A phenylalanine jutted from a helix of the Tobe domain protein from Bacteroidota, offering its ring to a would-be binder. Around it lay histidines, isoleucines and several charged side chains, and together they formed the site for a designed nanobody.

Target sequence: MNKVEGKIKTIQVQAKLSLLTVEVDTILIEVVVIDTPETSTYLKVGCPIQLMFKEIEVIIGKGNERSNSLENKINGTLKSIQHGDLFSKIIVATAIGELTSIISFHMAIELELKPEDKIMAMIKSTDIMLSA

Starting nanobody: QVKLQESGGGLVQPGESLTLSCAVSVRLSRFKLAGWYRQAPGKQREMVASIYRDGYAYYLDSVKGRFTVSRDNTKNTVKLQMNSLKPEDTAIYYCNAYLIRSGDLYKYWGQGTQVTVSS

Computed backbone of the complex, before any changes:
Amino acid sequence: MNKVEGKIKTIQVQAKLSLLTVEVDTILIEVVVIDTPETSTYLKVGCPIQLMFKEIEVIIGKGNERSNSLENKINGTLKSIQHGDLFSKIIVATAIGELTSIISFHMAIELELKPEDKIMAMIKSTDIMLSA
Amino acid sequence: QVKLQESGGGLVQPGESLTLSCAVSVRLSRFKLAGWYRQAPGKQREMVASIYRDGYAYYLDSVKGRFTVSRDNTKNTVKLQMNSLKPEDTAIYYCNAYLIRSGDLYKYWGQGTQVTVSS
């Protein structure tokens, strides 16, 4: 489980959904939640918040690939990789800290992922959970 | 037909060294990753050491610093130098290699060679 600390910067509401931008160090992270300021008191600008997302929900792109619909794209450097039979566990150094990704062994080999590779960690805005 | 053939296994005393060799019947440079797995009785097969075609190598933590994997793309061989052998290293060692073609992963395995480190 990846965990990062941030502060809610903007809130936009449509029906029962809220679209947030959360400031984490120098990066804005987009989050979509099924909640509104009227139903949850923590949903207000300036509120400190913890972002949480699963390691399997962190997608890895090699280089600076941006042509996809993943809302959160965070540049990083591959710090380490551990290969299992089916899965590879990857640690990425980023401006928001170390992130962990779990991908298939097949894809890790196809991408030829190695320490020191410049990579992009990508997380869908609906895959991020909040804890106040 | 892709064939992998291991050699160099045997019975040794603790602290001794062995070199395993794997002959590959086709151009080794076609394989993105090649290396060695091992399986001890009653245990799951585990990756011991693997090496990309550009020479970058990965090692199981318990063998790091004692084992060295290498590949020679001109001789089509993959080698495992095993130093400071321990009884825990006793296993069947398998050469393997991975080919990516048209987005598919193809796995190739040798027959295995026994390494026994006496206790």
């Amino acid at each position: 489980m990846n965990k990062v600390e941030g502060k809610i910067k903007t809130i936009q509401v449509q029906a029962k959904l809220s679209l947030l931008t959360v400031e984490v160090d120098t990066i804005l992270i987009e989050v979509v939640v099924i909640d509104t300021p009227e139903t949850s008191t923590y949903l207000k600008v300036g509120c400190p918040i913890q972002l949480m997302f699963k390691e399997i929900e962190v997608i890895i792109g090699k280089g600076n690939e941006r042509s996809n619909s993943l809302e959160n794209k965070i540049n990083g450097t591959l710090k380490s990789i551990q290969h299992g039979d089916l899965f590879s566990k990857i640690i990425v150094a980023t401006a928001i800290g170390e992130l962990t990704s779990i991908i298939s062994f097949h894809m890790a080999i196809e991408l030829e992922l190695k320490p020191e590779d410049k990579i992009m960690a990508m997380i869908k805005s609906t895959d991020i959970m909040l804890s106040a | 037909q892709v064939k992998l053939q291991e050699s160099g296994g045997g019975l040794v005393q603790p602290g001794e060294s062995l070199t395993l060799s794997c002959a590959v019947s086709v151009r080794l440079s076609r394989f993105k990753l090649a290396g060695w797995y091992r399986q001890a009785p009653g245990k799951q097969r585990e990756m011991v050491a693997s090496i990309y075609r550009d020479g970058y190598a990965y090692y199981l933590d318990s063998v790091k610093g004692r084992f060295t994997v290498s590949r020679d793309n001109t001789k089509n061989t993959v080698k495992l130098q095993m130093n400071s052998l321990k009884p825990e290293d006793t296993a069947i060692y398998y050469c393997n290699a991975y080919l990516i073609r048209s987005g598919d992963l193809y796995k190739y395995w040798g027959q295995g060679t026994q390494v026994t480190v006496s206790s």

Nothing here was measured: the structures were predicted, and every outcome came from comparing how a model rated their interfaces. Residues are numbered sequentially along each chain, not by an antibody scheme.

At the start, the nanobody's Leu33, Met47 and Tyr98 gathered around that phenylalanine, the target's Phe105. Its Lys32 paired with target Glu112, and its Tyr58 lay against a target strand at Ile81 and His83. Each mutant carried one or more swaps in the best nanobody so far, called the reference.

The first mutant combined alanine 57 to leucine, serine 102 to glycine and lysine 107 to arginine, and it ranked higher, becoming the reference. None of these positions had held a steady contact, and only Arg107, in CDR3, gained any: a salt bridge to target Asp85 and a hydrogen bond to its backbone. The nanobody's framework also engaged that loop, with Tyr37 on target Gly84 and Arg45 on Asp85. Arginine's broad, charged tip plausibly helped, though the three swaps were not separated.

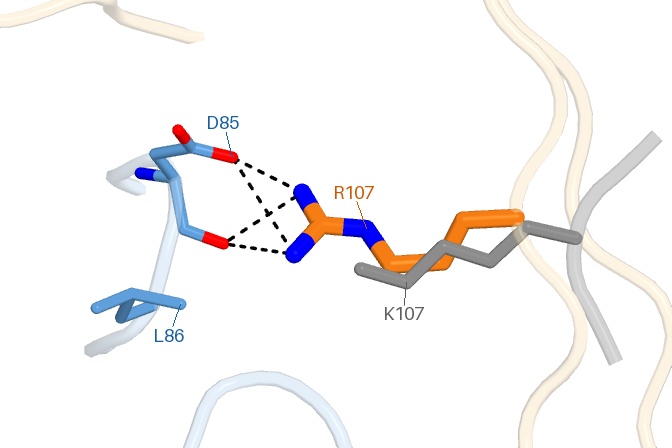
Lysine 107 to arginine near target Asp85 and Leu86, with the old side chain gray, the new one orange and target residues blue. Only one of the repeated predictions is pictured each time, with dashes for its possible hydrogen bonds; the description keeps to bonds found in a majority of the models.

Changing leucine 105 to isoleucine left the ranking about where it was, and the swap was not kept. This CDR3 leucine had rested on target Phe105 and His106, while isoleucine reached only His106. New packing between the binder's Tyr98 and target Ile109 may have made up the difference.

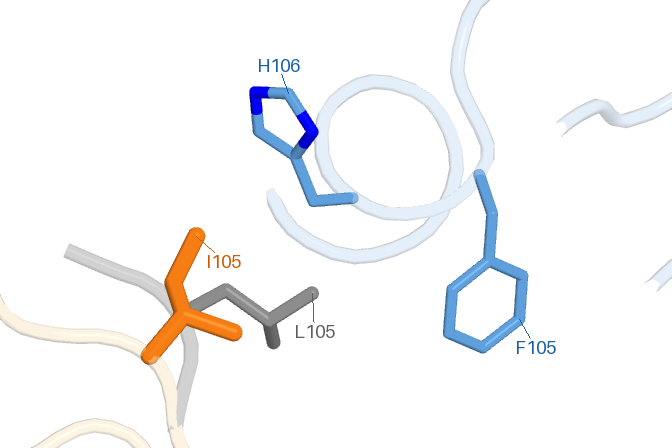
Leucine 105 to isoleucine, beside target Phe105 and His106.

With tyrosine 58 to asparagine, the nanobody was far less likely to bind, by the model. The CDR2 tyrosine had leaned on target His83 and hydrogen-bonded to its backbone. Asparagine bonded to the backbone of target Ile81 instead, but lost the packing, which suggested that a small polar group could not replace a ring on this strand.

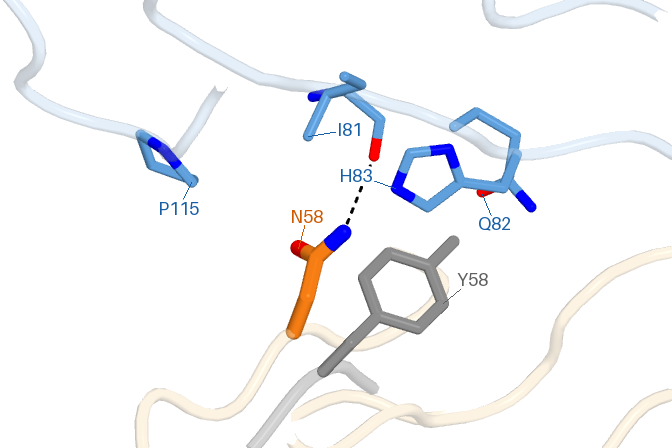
Tyrosine 58 to asparagine, with target Ile81, Gln82, His83 and Pro115.

Three CDR3 swaps, tyrosine 98 to methionine, leucine 105 to proline and arginine 107 to asparagine, together ranked far lower. The old residues had held target Phe105, His106 and Asp85. The model could not place this mutant reliably, so there were no new contacts to read. Losing a ring and a charge while constraining the backbone with proline may have been too much at once.

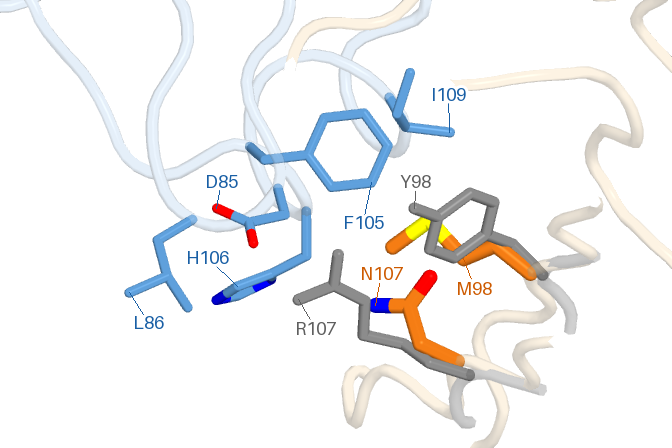
Tyrosine 98 to methionine and arginine 107 to asparagine, near target Asp85, Phe105 and His106.

Lysine 32 to histidine, tyrosine 98 to methionine and glycine 103 to asparagine gave a mutant that ranked lower. In CDR1, His32 lost the salt bridge to target Glu112 and only grazed Ile109, while the binder's Asn103 gave up glycine's backbone hydrogen bond to target His106. Methionine still met target Phe105, so the lost polar links offered a possible explanation.

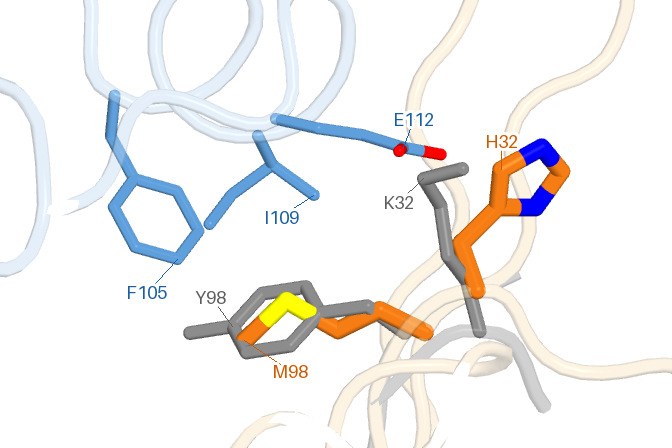
Lysine 32 to histidine and tyrosine 98 to methionine, with target Phe105, Ile109 and Glu112.

A charge reversal in CDR2, aspartate 54 to lysine, made binding more likely in the model's view and was carried forward. The aspartate had paired with target Lys114 in the starting design, but in the reference it sat near target Glu112, acid against acid. Lysine formed a salt bridge with that glutamate. Turning repulsion into attraction probably explained the gain, even though the binder's Arg107 lost its bridge to target Asp85.

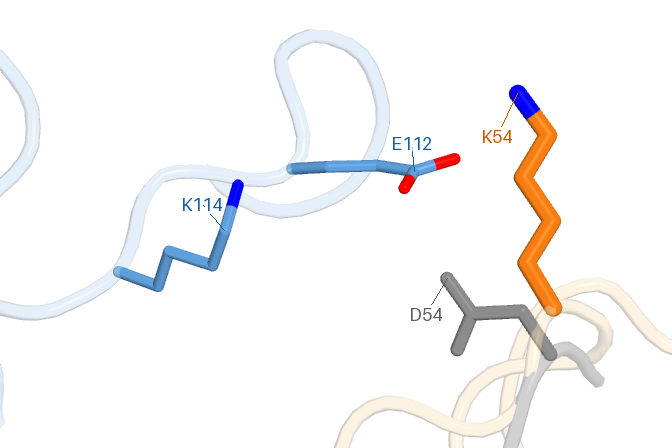
Aspartate 54 to lysine, beside target Glu112 and Lys114.

Isoleucine 100 to serine ranked level with the new reference and was set aside. The CDR3 isoleucine had pressed against target Glu110, and serine hydrogen-bonded to it instead. A glutamate offers both a short carbon stem and a polar tip, and here the two kinds of contact seemed an even trade.

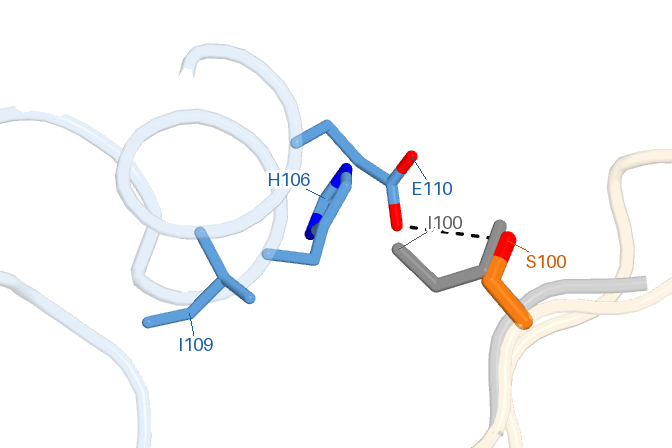
Isoleucine 100 to serine, with target His106, Ile109 and Glu110.

The ranking fell with phenylalanine 31 to leucine, alanine 34 to leucine and arginine 107 to threonine. Neither CDR1 position touched the target steadily, before or after. The visible loss was arginine's hydrogen bond to the backbone of target Asp85, which threonine was presumably too short to reach, although the leucines could also have had effects within the nanobody.

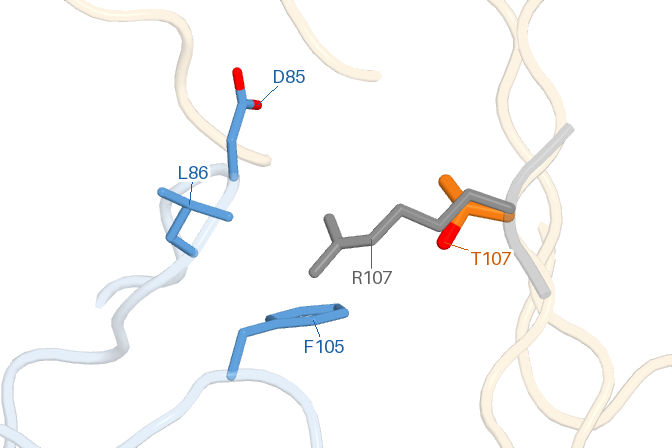
Arginine 107 to threonine, near target Asp85, Leu86 and Phe105.

Trimming leucine 105 to valine made no real difference to the ranking, so the reference stood. Valine merely brushed target His106 and Glu110, where leucine had sat against Phe105 and His106. The binder's Tyr98 picked up a contact with target His106, perhaps covering for the smaller side chain.

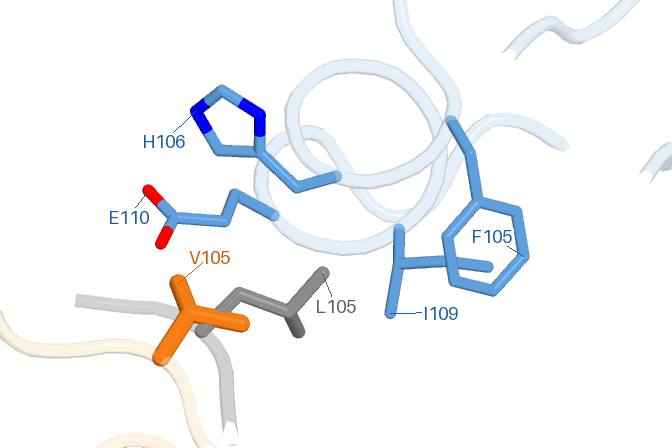
Leucine 105 to valine, with target Phe105, His106, Ile109 and Glu110.

The model judged a mutant with lysine 32 to arginine, leucine 33 to isoleucine and tyrosine 58 to valine far less likely to bind. Those positions had contacted target Glu112, Ile109 and the Ile81 and His83 pair, respectively. No dependable arrangement of the complex emerged. Given the earlier asparagine result, removing the tyrosine ring was a reasonable suspect.

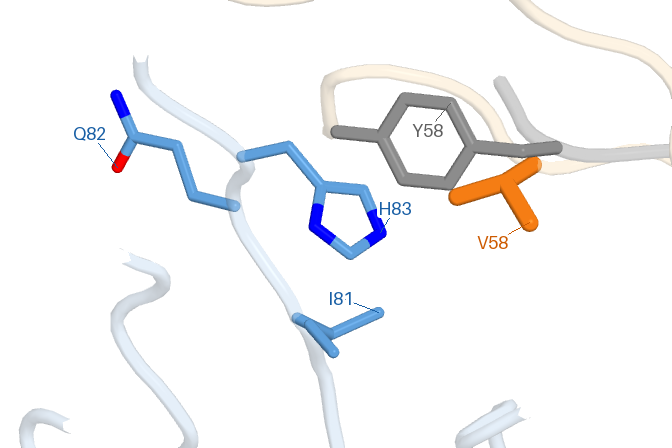
Tyrosine 58 to valine, beside target Ile81, Gln82 and His83.

Tyrosine 52 to phenylalanine, tyrosine 58 to glutamate and tyrosine 98 to valine sent the ranking far lower. The binder's Phe52 kept target Ile109 but let go of Glu112, and its Val98 still touched target Phe105. Glutamate hydrogen-bonded to target His83 in place of packing against Ile81 and His83. Again a polar bond seemed a poor substitute for the ring, though any of the swaps could have contributed.

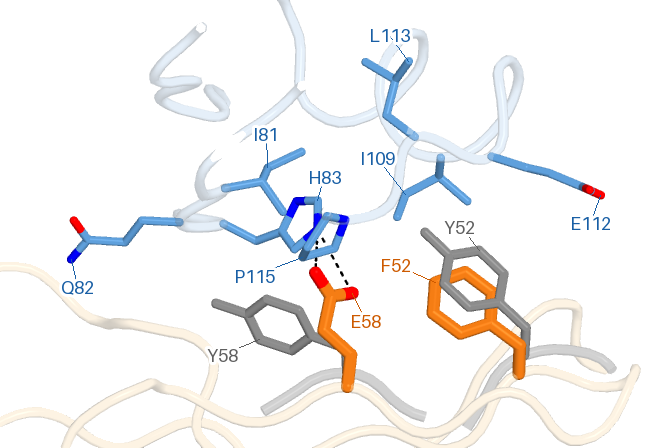
Tyrosine 58 to glutamate and tyrosine 52 to phenylalanine, near target Ile81, His83, Ile109 and Glu112.

After tyrosine 56 to tryptophan, predicted binding was about as likely as before, and tyrosine stayed. Both rings lay against target Lys114. The larger one found no additional partner, so its extra surface apparently went unused.

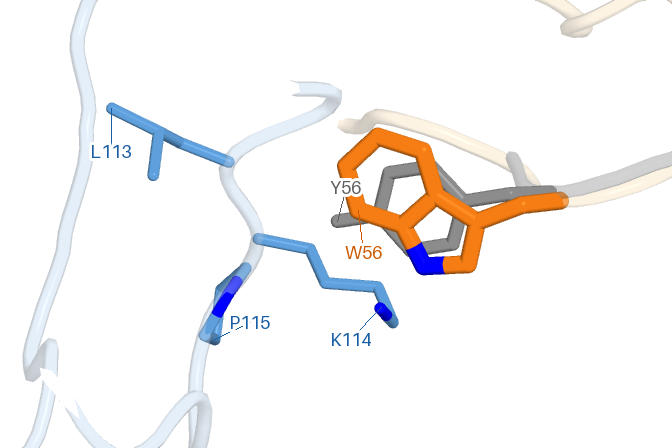
Tyrosine 56 to tryptophan, with target Leu113, Lys114 and Pro115.

Tyrosine 58 to phenylalanine, which removed only a hydroxyl, ranked lower. The ring still covered target Ile81 and His83, though the nanobody's Leu60 slipped off target Gln82. The contacts did not fully explain the drop: tyrosine had hydrogen-bonded to the target backbone in earlier structures, but showed no such bond in this reference.

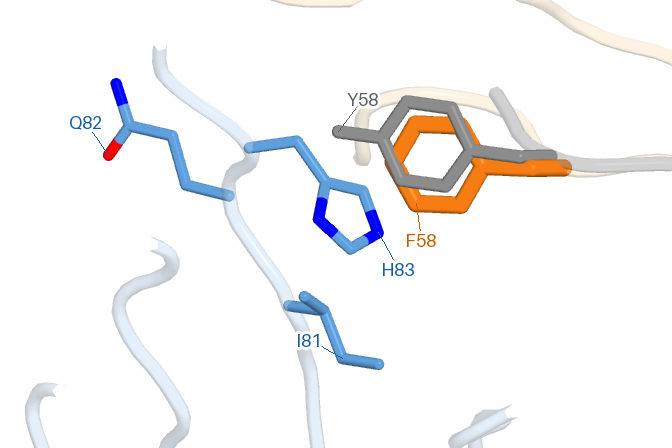
Tyrosine 58 to phenylalanine, beside target Ile81, Gln82 and His83.

A CDR2 mutant carrying tyrosine 52 to phenylalanine, lysine 54 to arginine and tyrosine 56 to histidine was less likely to bind, by the model. Both new rings kept their predecessors' partners, target Ile109 and Glu112 for one and Lys114 for the other. Arginine, however, scarcely reached Glu112, and the salt bridge from that position vanished. Positive charge alone evidently did not guarantee the pairing.

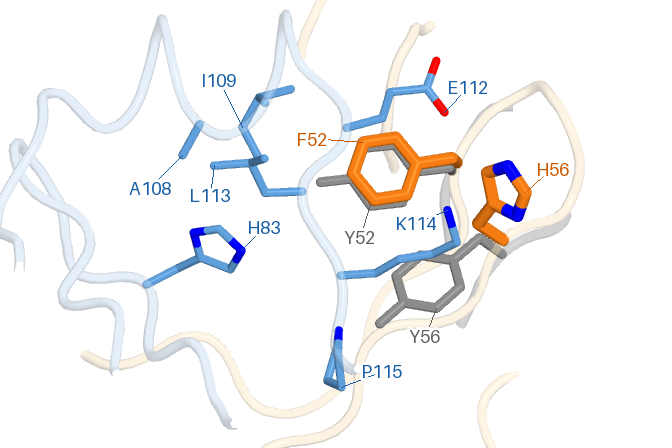
Tyrosine 52 to phenylalanine and tyrosine 56 to histidine, near target Ile109, Glu112 and Lys114.

Combining lysine 32 to asparagine, tyrosine 52 to histidine and arginine 107 to phenylalanine put the design far below the reference. The original residues had gripped target Ile109 and Glu112 on one side and the Asp85 backbone on the other. The model settled on no trustworthy placement, perhaps because both acidic regions lost a positive partner together.

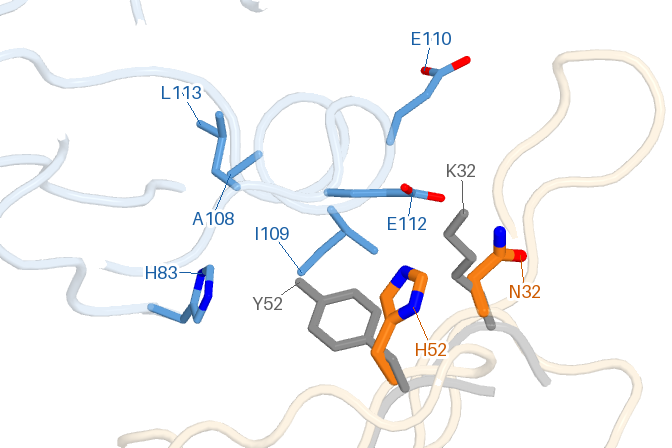
Tyrosine 52 to histidine and lysine 32 to asparagine, with target Ile109, Glu110 and Glu112.

On its own, tyrosine 58 to leucine ranked far lower. Leucine left target Ile81 and His83 for Lys114, and the nanobody's Arg45 lost its packing against target Asp85. Being hydrophobic was apparently not enough, as the strand seemed to call for a broad, flat ring.

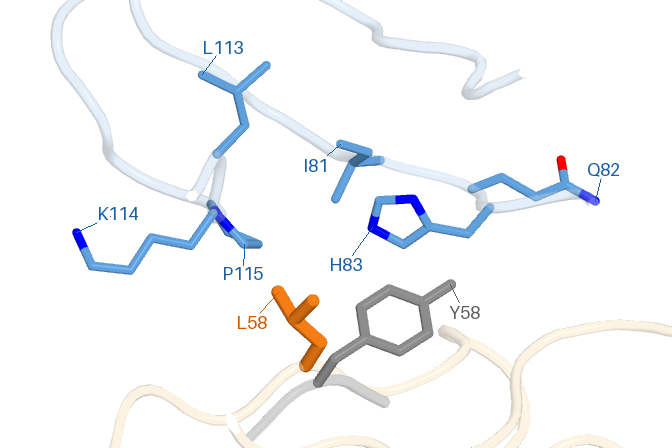
Tyrosine 58 to leucine, near target Ile81, His83 and Lys114.

Alanine 34 to leucine, tyrosine 52 to arginine and isoleucine 100 to serine ranked higher together, and all three entered the reference. Where tyrosine had only packed, Arg52 hydrogen-bonded to the backbone of target Glu112 and Leu113. The binder's Ser100 and Tyr98 both bonded to target Glu110, and its Lys32 moved its salt bridge there from Glu112. The new leucine made no steady contact and serine had been neutral alone, which pointed toward arginine or the combination without isolating either.

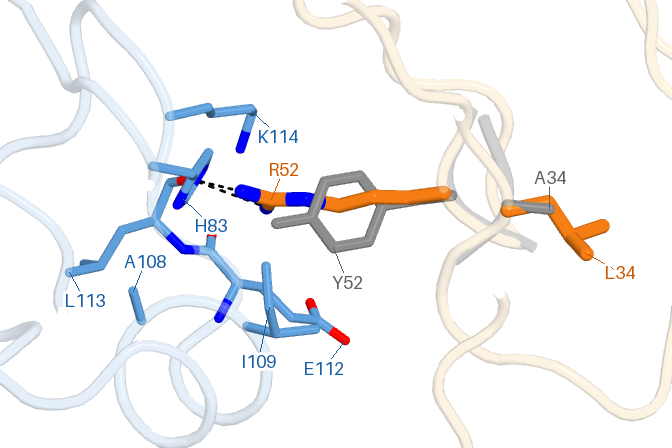
Tyrosine 52 to arginine and alanine 34 to leucine, with target Ile109, Glu112 and Leu113.

Three reversions, arginine 52 to tyrosine, glycine 102 to serine and arginine 107 to lysine, lowered the ranking. The binder's Lys107 kept all of arginine's contacts with target Asp85 and Phe105, and its position 102 still had none. Tyrosine, though, traded the backbone bonds at target Glu112 and Leu113 for packing on Ile109, supporting the inference that those bonds mattered.

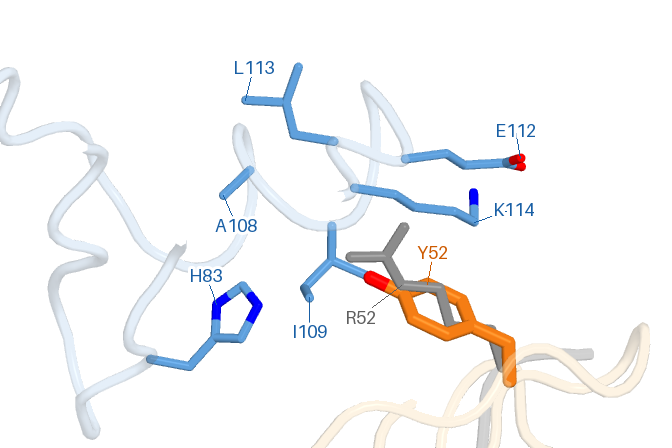
Arginine 52 to tyrosine, beside target Ile109, Glu112 and Leu113.

The best design was therefore the one preceding those reversions, with Leu34, Arg52, Lys54, Leu57, Ser100, Gly102 and Arg107 as its changes. It ranked far higher than the starting nanobody, and the model was moderately confident in its interface.

Final sequence: QVKLQESGGGLVQPGESLTLSCAVSVRLSRFKLLGWYRQAPGKQREMVASIRRKGYLYYLDSVKGRFTVSRDNTKNTVKLQMNSLKPEDTAIYYCNAYLSRGGDLYRYWGQGTQVTVSS

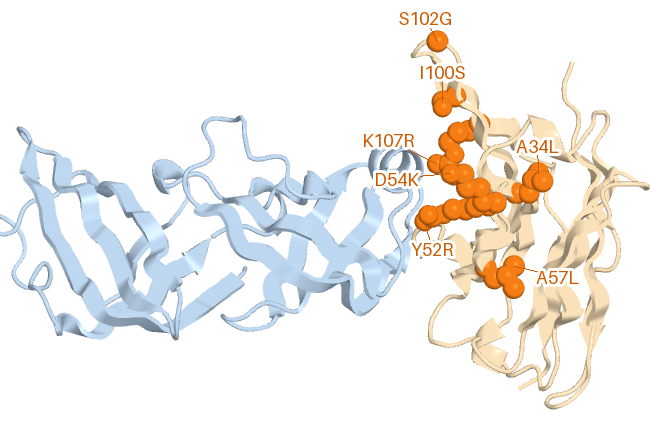
The final complex, with the target pale blue, the binder pale orange and side chains that differ from the start as orange spheres.

Above all, the predictions favored tyrosine at binder position 58, lying across target Ile81 and His83. Phenylalanine there was plainly poorer, and leucine and asparagine far poorer. They also favored positive side chains facing the acidic parts of the site: Lys32 at target Glu110, Lys54 at target Glu112, Arg52 along the target backbone at Glu112 and Leu113, and Arg107 at target Asp85. In between, the binder's Leu33, Met47 and Tyr98 supplied hydrophobic cover for target Phe105 and Ile109, though none was tested alone.

The model was more relaxed elsewhere in the binder, accepting tyrosine or tryptophan at 56, isoleucine or serine at 100, and leucine, isoleucine or valine at 105. What it argued against was losing the tyrosine at 58, placing an acid next to target Glu112, and combinations of swaps that stripped the long, positive side chains from binder positions 32 or 107.